# Mutations in a minibinder against a bacterial peptidyl-prolyl cis-trans isomerase

The target is a bacterial peptidyl-prolyl cis-trans isomerase.

Target sequence: MEIEKDRVVTMHYTLRGDNGSVLDSSEGKDPLSYLHGHGNLIPGLETRIEGKTAGEEMDVQVPSGEAYGAVDPEKKFDVPRSQFPPDAELEPGSQFRAEGEGGPVVVRVDSVEGDTVKIDANHPLAGVDLNFKVKVVEVREATAEEIEHGHSHGAGGHSH

Starting binder sequence: QNLKGIKPITKRDLLAQNVVSDFILSSKYFAKGLQMAEEYFPDDEIDYESREEFKEEFRKYLKQ

Predicted complex (target, then binder):
């Protein structure tokens, strides 16, 4: 059974960044299960594992634009200090939660210049190409309930 | 672009962002991760054991 839309995929993975350091891994833990074709994974990974079957193992390189995004210079901008809580510590590296057009976002202070705070609203992994090692454990048809909810209800199992 | 409602980041906010990244999930799960982290850690107190328990609770949510 191939990975395709409306199928639940169970897989192990190891995620590495540009420098080869491990950012996350399912090794030694339960595998990840997800509903394919509903935007539940990083887009560049989801598209590159489509058509694979249980038992396949692959190395997947995902460019940053198809992962957490390229560094977007429009997500770097100036905010008046008055928009921050009056008791906030405003130093380079300080982090805040804000509401952006796409929902809640974490912002980081790049610098404070008088009454102007220069911030960066890019994801911490923006501009980082990702390297996955994936092992497909199982692929099953999703239930009607899973499709209606847009996410998996767990890995498939056998009952005796 | 205009940001609204700028508030100090909490440990829960960072956990929600990191958990989504740790499970290689799309950023669309950040809002849900944040909701769950706020319910799980109402006082914003997170230790290693409770962090790992939260990750498992989020995994259970993904199974629903």

All structures and outcomes here are computed predictions, and none has been tested by experiment.

## The two ends of the binder

Design 1 introduces L62F near the end of the binder's helix 3. The starting binder, which is the first baseline, has no reliable placement on the target, so L62 has no assignable contacts. Predicted binding is essentially unchanged. The placement stays uncertain with the aromatic side chain, and the mutation is not kept.

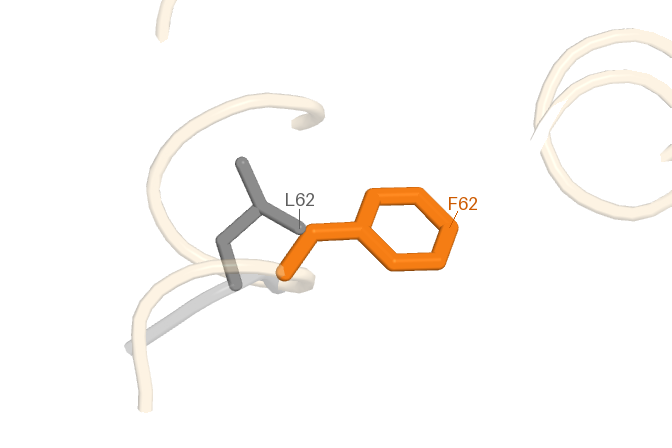
L62F, with the old binder overlaid on the new pose, the old side chain gray and the new one orange; target residues, blue in these close-ups, are too distant to appear here. The close-ups each come from a single predicted structure, whose polar contacts are dashed; the text goes by what most predictions agree on, which may be fewer bonds.

Design 2 changes the next residue, K63S, where the lysine likewise has no defined partner. This design is more likely to bind, by the model, and becomes the baseline. The binder now takes up a definite pose, with S63 grazing target S33 and E146. Such light contacts do not explain the gain.

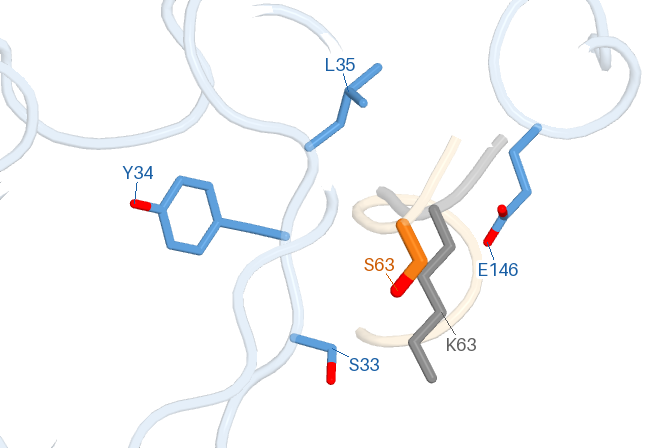
K63S, with the old binder overlaid on the new pose, near target S33, Y34, L35 and E146.

Design 3 combines Q1V at the N-terminus, A31K in helix 2, and R59N and K60A in helix 3. In the baseline, Q1 brushes target F77, A31 rests against target P104, R59 lightly contacts target D30, P31 and L32, and K60 has no regular partner. Computed binding goes down, and the set is discarded. The pose is no longer well defined. A long, charged lysine may fit poorly where alanine meets the proline ring, but no single mutation can be blamed.

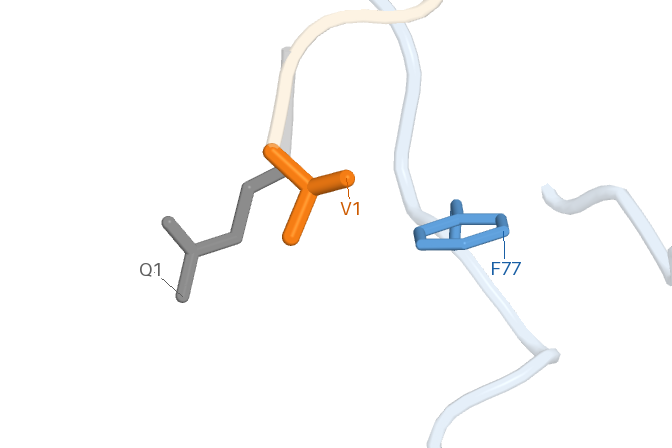
Q1V beside target F77.

## Helices 1 and 2 and other contact sites

Design 4 makes N18E at a helix 1 position that does not consistently reach the target. Predicted binding stays about the same, and N18 remains. The glutamate finds no partner either, which probably explains why its charge matters little. Elsewhere, binder L3 gains contact with target I119, while binder K7 and I9 lose their packing against target R97.

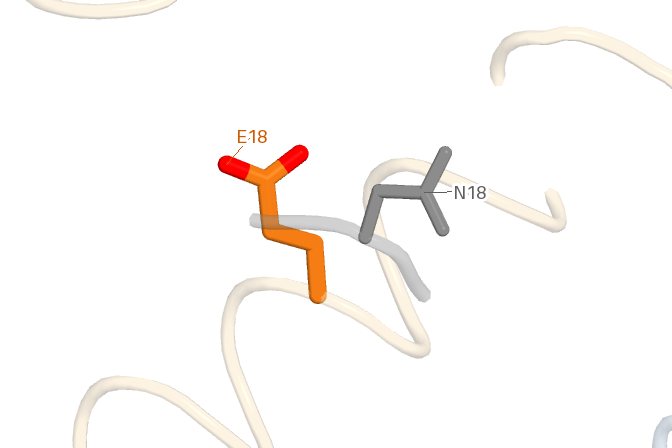
N18E, with no target residue near enough to be drawn.

Design 5 brings together Y29K, E38G and Y40K in helix 2, along with L62F. Y29 lies against target N40 and hydrogen-bonds to it, and E38 forms a salt bridge with target R97. Binder Y40 makes no lasting contact, and L62 skims target S33 and Y34. The combination is predicted to diminish binding sharply and is rejected. No dependable pose remains. Removing an aromatic contact and a charge pair while placing flexible glycine in a helix could all contribute, though their effects cannot be separated.

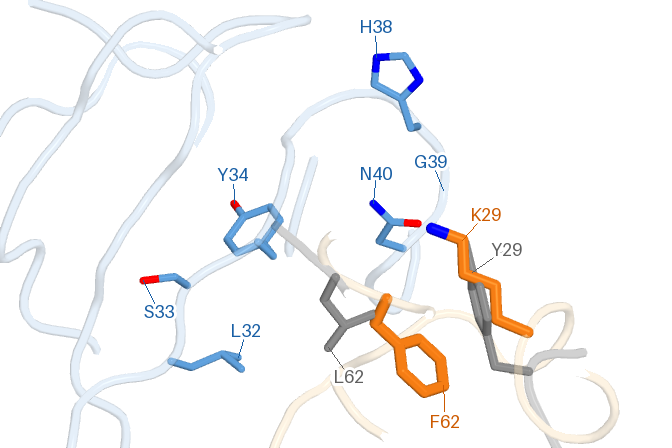
L62F and Y29K, overlaid on the earlier design's pose, with target L32, S33, Y34, H38, G39 and N40.

Design 6 carries I9Y in the N-terminal loop, I24L in the central loop, L34D in helix 2 and E57M in helix 3. I9 sits against target Q95, F96, R97 and V106. I24 contacts target Y13, I42, L45 and F132, and its backbone hydrogen-bonds to that of I42. L34 covers target P104, while E57 has no persistent partner. Predicted binding is reduced, so the baseline stands. The model cannot place this variant with confidence. A bulkier ring at position 9 or a charge against the proline may be responsible, but neither is tested alone.

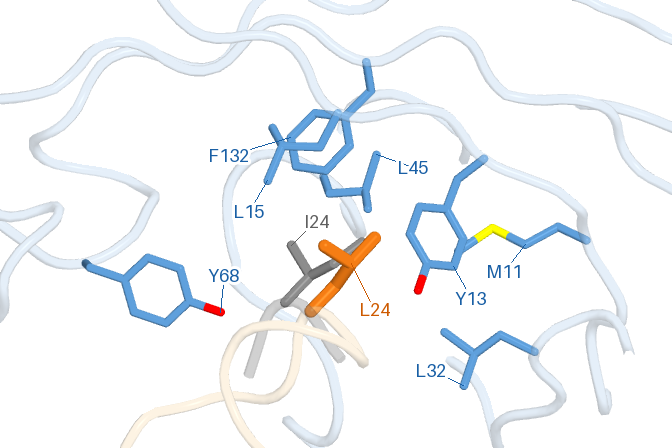
I24L among target M11, Y13, L15, L32, L45, Y68 and F132.

Design 7 tests Q17K in helix 1, where the glutamine nestles against target V106 and P124. The variant is less likely to bind, by the model, and is set aside. Its placement becomes uncertain. The likely reason is that this largely nonpolar patch accommodates a neutral amide better than a positive charge.

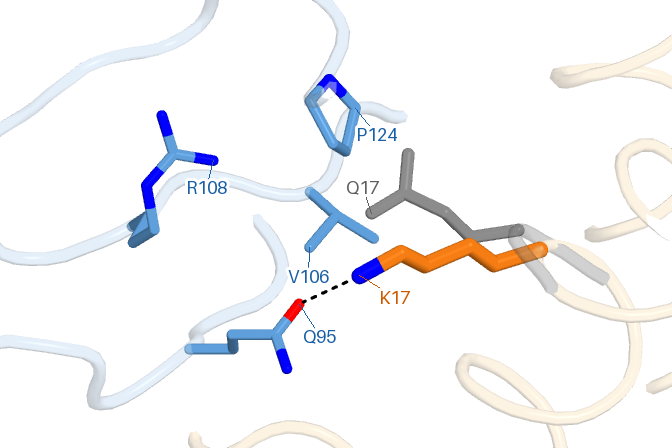
Q17K near target Q95, V106, R108 and P124.

## Side chains on helices 3 and 1

In design 8, R59H replaces the helix 3 arginine that lightly touches target D30, P31 and L32. Computed binding falls, and R59 stays. Again the binder has no settled pose. Histidine is shorter and mostly neutral, so it may lack the reach and charge that suit the area around an aspartate.

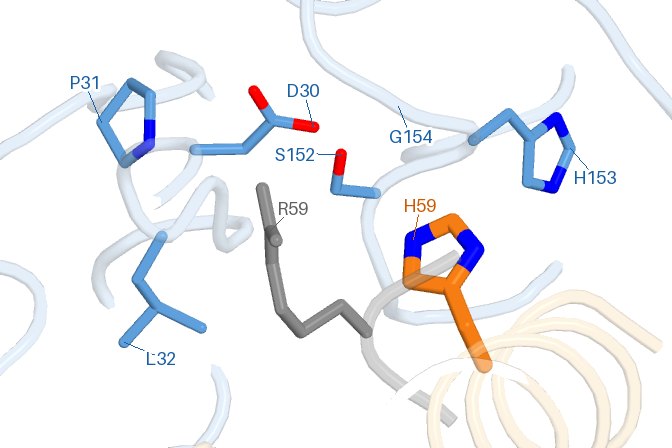
R59H with target D30, P31, L32, S152, H153 and G154.

Design 9 introduces L14D in helix 1, at a leucine that only grazes target Q95. Predicted binding is about level with the baseline, and the mutation is not retained. The aspartate makes no consistent contact, suggesting that this position is peripheral. Nearby, binder P8 trades target P85 for F96, and binder K7 loses its packing against target R97.

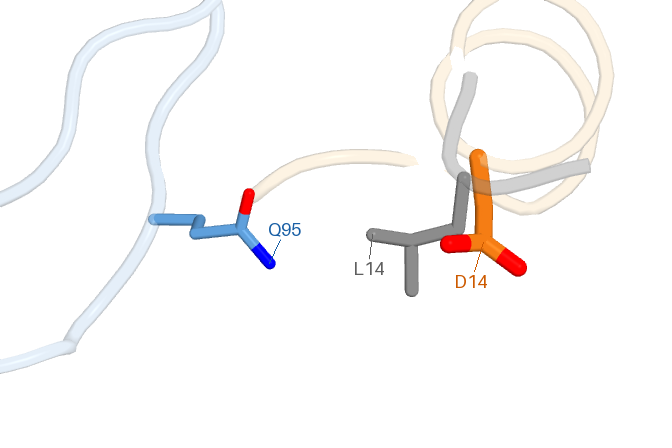
L14D beside target Q95.

## The central loop and helix 3

Design 10 removes the side chain at position 24 with I24G. The isoleucine occupies a hydrophobic pocket formed by target Y13, I42, L45 and F132, and shares a backbone hydrogen bond with I42. The mutation is predicted to boost binding greatly, and this design becomes the baseline.

G24 keeps the bond to I42 while giving up the side-chain packing. Binder F23 now meets target Y13, binder S21 meets target Y68, and binder I9 gains a backbone hydrogen bond with target Q95. A hydrogen bond from the binder D22 backbone to target Y13 is lost. Glycine's small size and backbone freedom probably let the neighboring residues seat better, which would outweigh the lost hydrophobic contact.

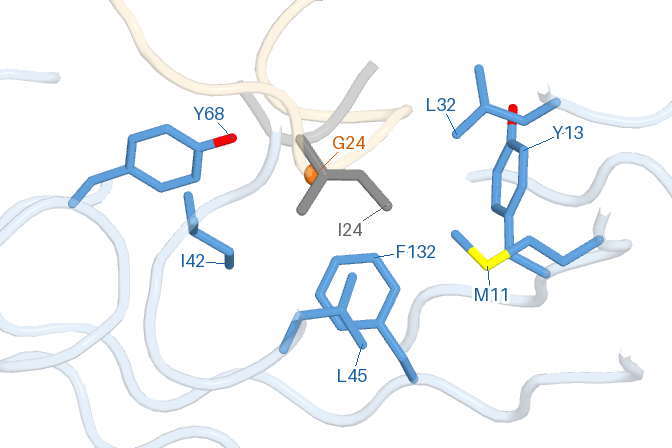
I24G with target M11, Y13, L32, I42, L45, Y68 and F132.

Design 11 shortens a helix 3 side chain with E56D. The glutamate lies along target K29 and D30 and hydrogen-bonds to the D30 backbone, despite their like charges. Computed binding hardly moves, and E56 is retained. The aspartate loses the packing and the hydrogen bond but remains near the charge of D30. Binder L34 also loses contact with target R97, and binder Y61 with target H153. These contacts appear to contribute little here.

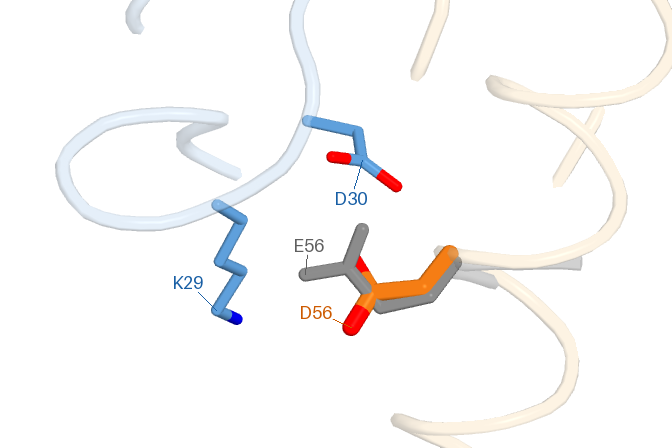
E56D next to target K29 and D30.

Design 12 makes L25F in the central loop, where the leucine's backbone hydrogen-bonds to target Y68. Predicted binding is greatly reduced, and the mutation is dropped. The pose shifts, leaving F25 only in glancing contact with target N40 and Y68. Binder S26 loses its backbone bond and packing with target N40, and binder K28 loses its bond to the target H38 backbone. The rigid ring probably cannot fit without pulling the loop away from these partners.

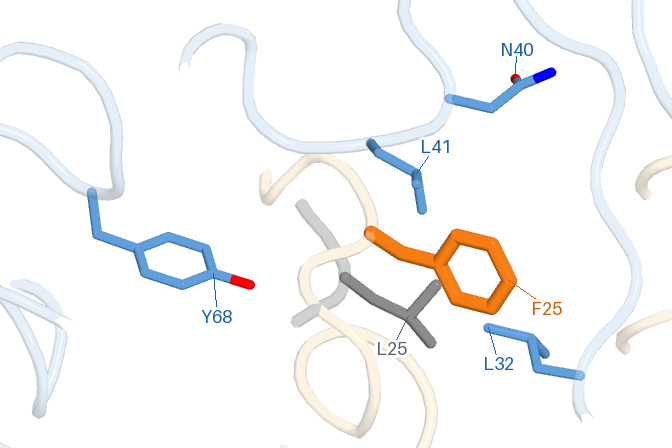
L25F among target L32, N40, L41 and Y68.

Design 13 combines D13F, S21M and F23M in helix 1 with S26N in the central loop. D13 lies against target R97 and forms a salt bridge with it, S21 contacts target Y68, and F23 contacts target Y13 and L32. S26 rests on target N40, joined to it by a backbone hydrogen bond. This design is far less likely to bind, by the model, and is not carried forward.

F13 touches target R97, P104 and V106 but cannot form the salt bridge. M21 moves to target H123, P124 and L125, and M23 retains only target Y13. N26 keeps the N40 contacts and adds a bond to the target G39 backbone. Binder K55 and R59 engage target D24, but binder I9 loses its bond to target Q95, and binder F30 and A31 lose target V106 and P104, respectively. The new contacts seem to come at the expense of the overall fit, though no one mutation is isolated.

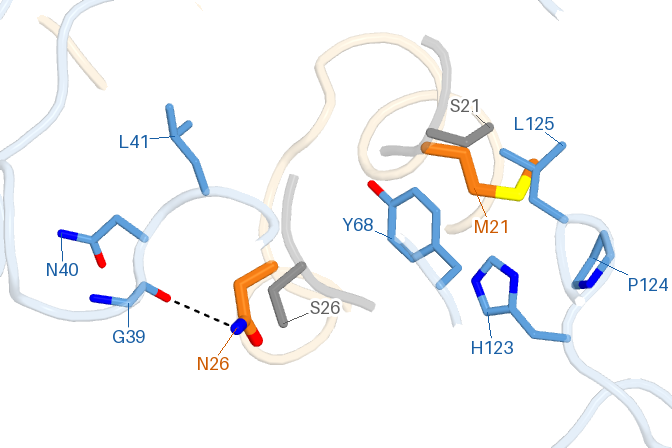
S21M and S26N with target G39, N40, L41, Y68, H123, P124 and L125.

## The terminal regions and helix 2

Design 14 makes L3F in the N-terminal loop, D43N in the loop after helix 2, and E57K and S63K in helix 3, the last restoring the starting lysine. L3 contacts target F77 and A98, D43 and E57 have no regular partners, and S63 just reaches target S33. Predicted binding is improved, and all four mutations enter the baseline.

F3 extends across target F77, V79, A98, V105 and I119, and K63 settles against target S33. N43 and K57 still make no lasting contact. Binder P8 gains packing with target F96, and binder Y29 a hydrogen bond to target H153. Fuller coverage of a hydrophobic patch by F3 is a plausible cause, but the credit belongs to the set. Lysine at position 63 is evidently compatible with this background.

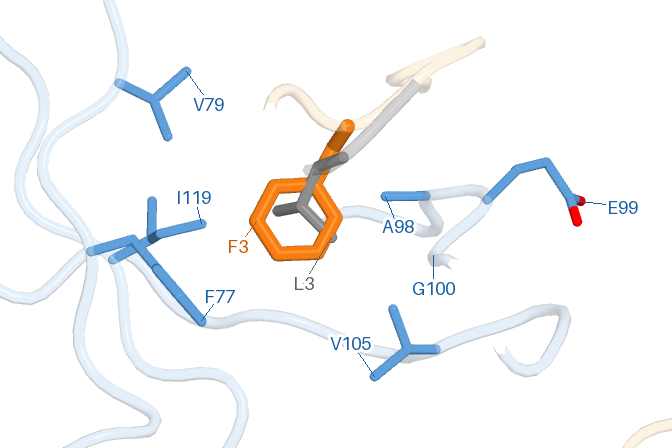
L3F with target F77, V79, A98, E99, G100, V105 and I119.

Design 15 tests L34H in helix 2, where leucine lies against target P104. Computed binding goes down steeply, and L34 stays. Histidine still touches the proline, but the N-terminal loop rearranges: binder I9 loses its backbone bond to target Q95, and binder P8 moves from target F96 to P85. New backbone bonds from binder G5 to target E99 and binder Q17 to target H123 do not compensate. A polar ring probably suits this nonpolar contact poorly, consistent with the decline in the design containing L34D.

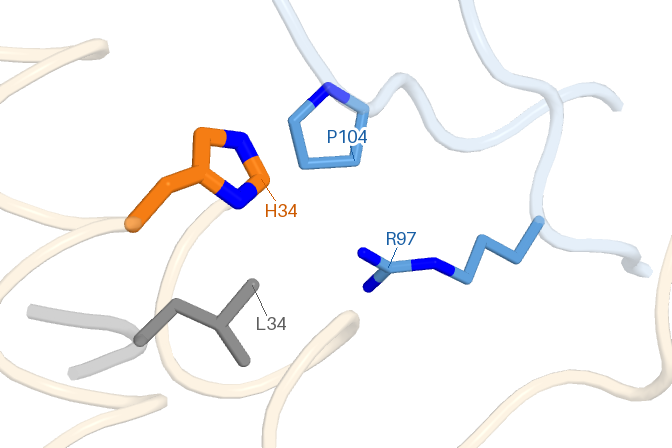
L34H beside target R97 and P104.

Design 16 introduces K7Q in the N-terminal loop. K7 forms a backbone hydrogen bond with target R97, with their positive charges close together. Predicted binding is effectively unchanged, and the baseline keeps K7. Glutamine preserves the bond, removes the like-charge pairing and rests against R97. The backbone therefore seems to matter more here than the side chain's charge.

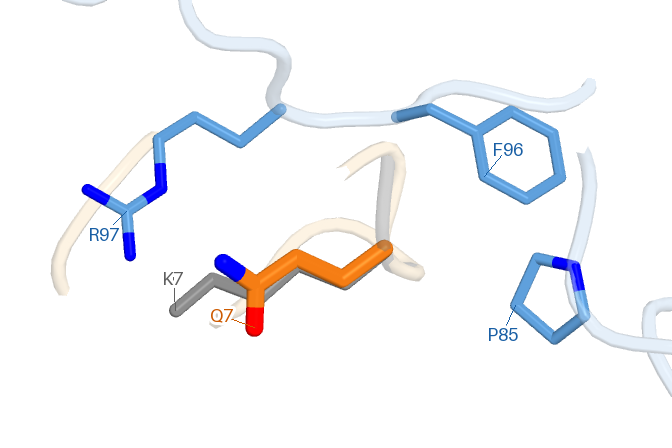
K7Q near target P85, F96 and R97.

## The interface as a whole

Design 14 is the best overall, with a confidently modelled interface and predicted binding far above that of the start. It carries L3F, I24G, D43N and E57K, since K63S was reversed.

Final binder sequence: QNFKGIKPITKRDLLAQNVVSDFGLSSKYFAKGLQMAEEYFPNDEIDYESREEFKEKFRKYLKQ

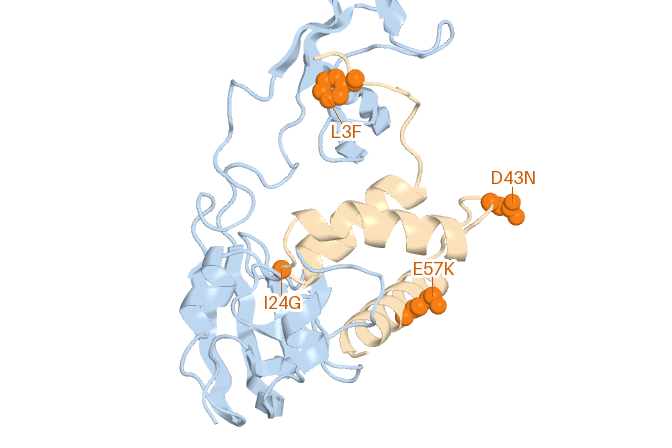
The final complex, with the target pale blue, the binder pale orange and side chains that differ from the start as orange spheres.

The predictions favor a central loop held by its backbone, with binder G24, L25 and S26 hydrogen-bonding to target I42, Y68 and N40, respectively. Glycine is favored over isoleucine at position 24, and leucine over phenylalanine at 25. Beside them, aromatic F23 covers target Y13 and L32.

The binder's N-terminal loop also pairs through its backbone, joining K4, K7 and I9 to target E99, R97 and Q95. The favored design places a large hydrophobic residue, F3, on the patch around target F77, although its individual benefit is untested. Around target P104, V106 and P124, the predictions favor uncharged side chains: nonpolar F30, A31 and L34, and neutral Q17.

Charged residues complete the modelled interface. Binder D13 and E38 pair with target R97, while binder K55 and R59 pair with target D24. Binder positions 7, 14, 18 and 56 tolerate the substitutions tried. The predictions argue against histidine at 34 or 59, lysine at 17, an aromatic ring at 25, and added contacts that come at the cost of the loops' backbone hydrogen bonds.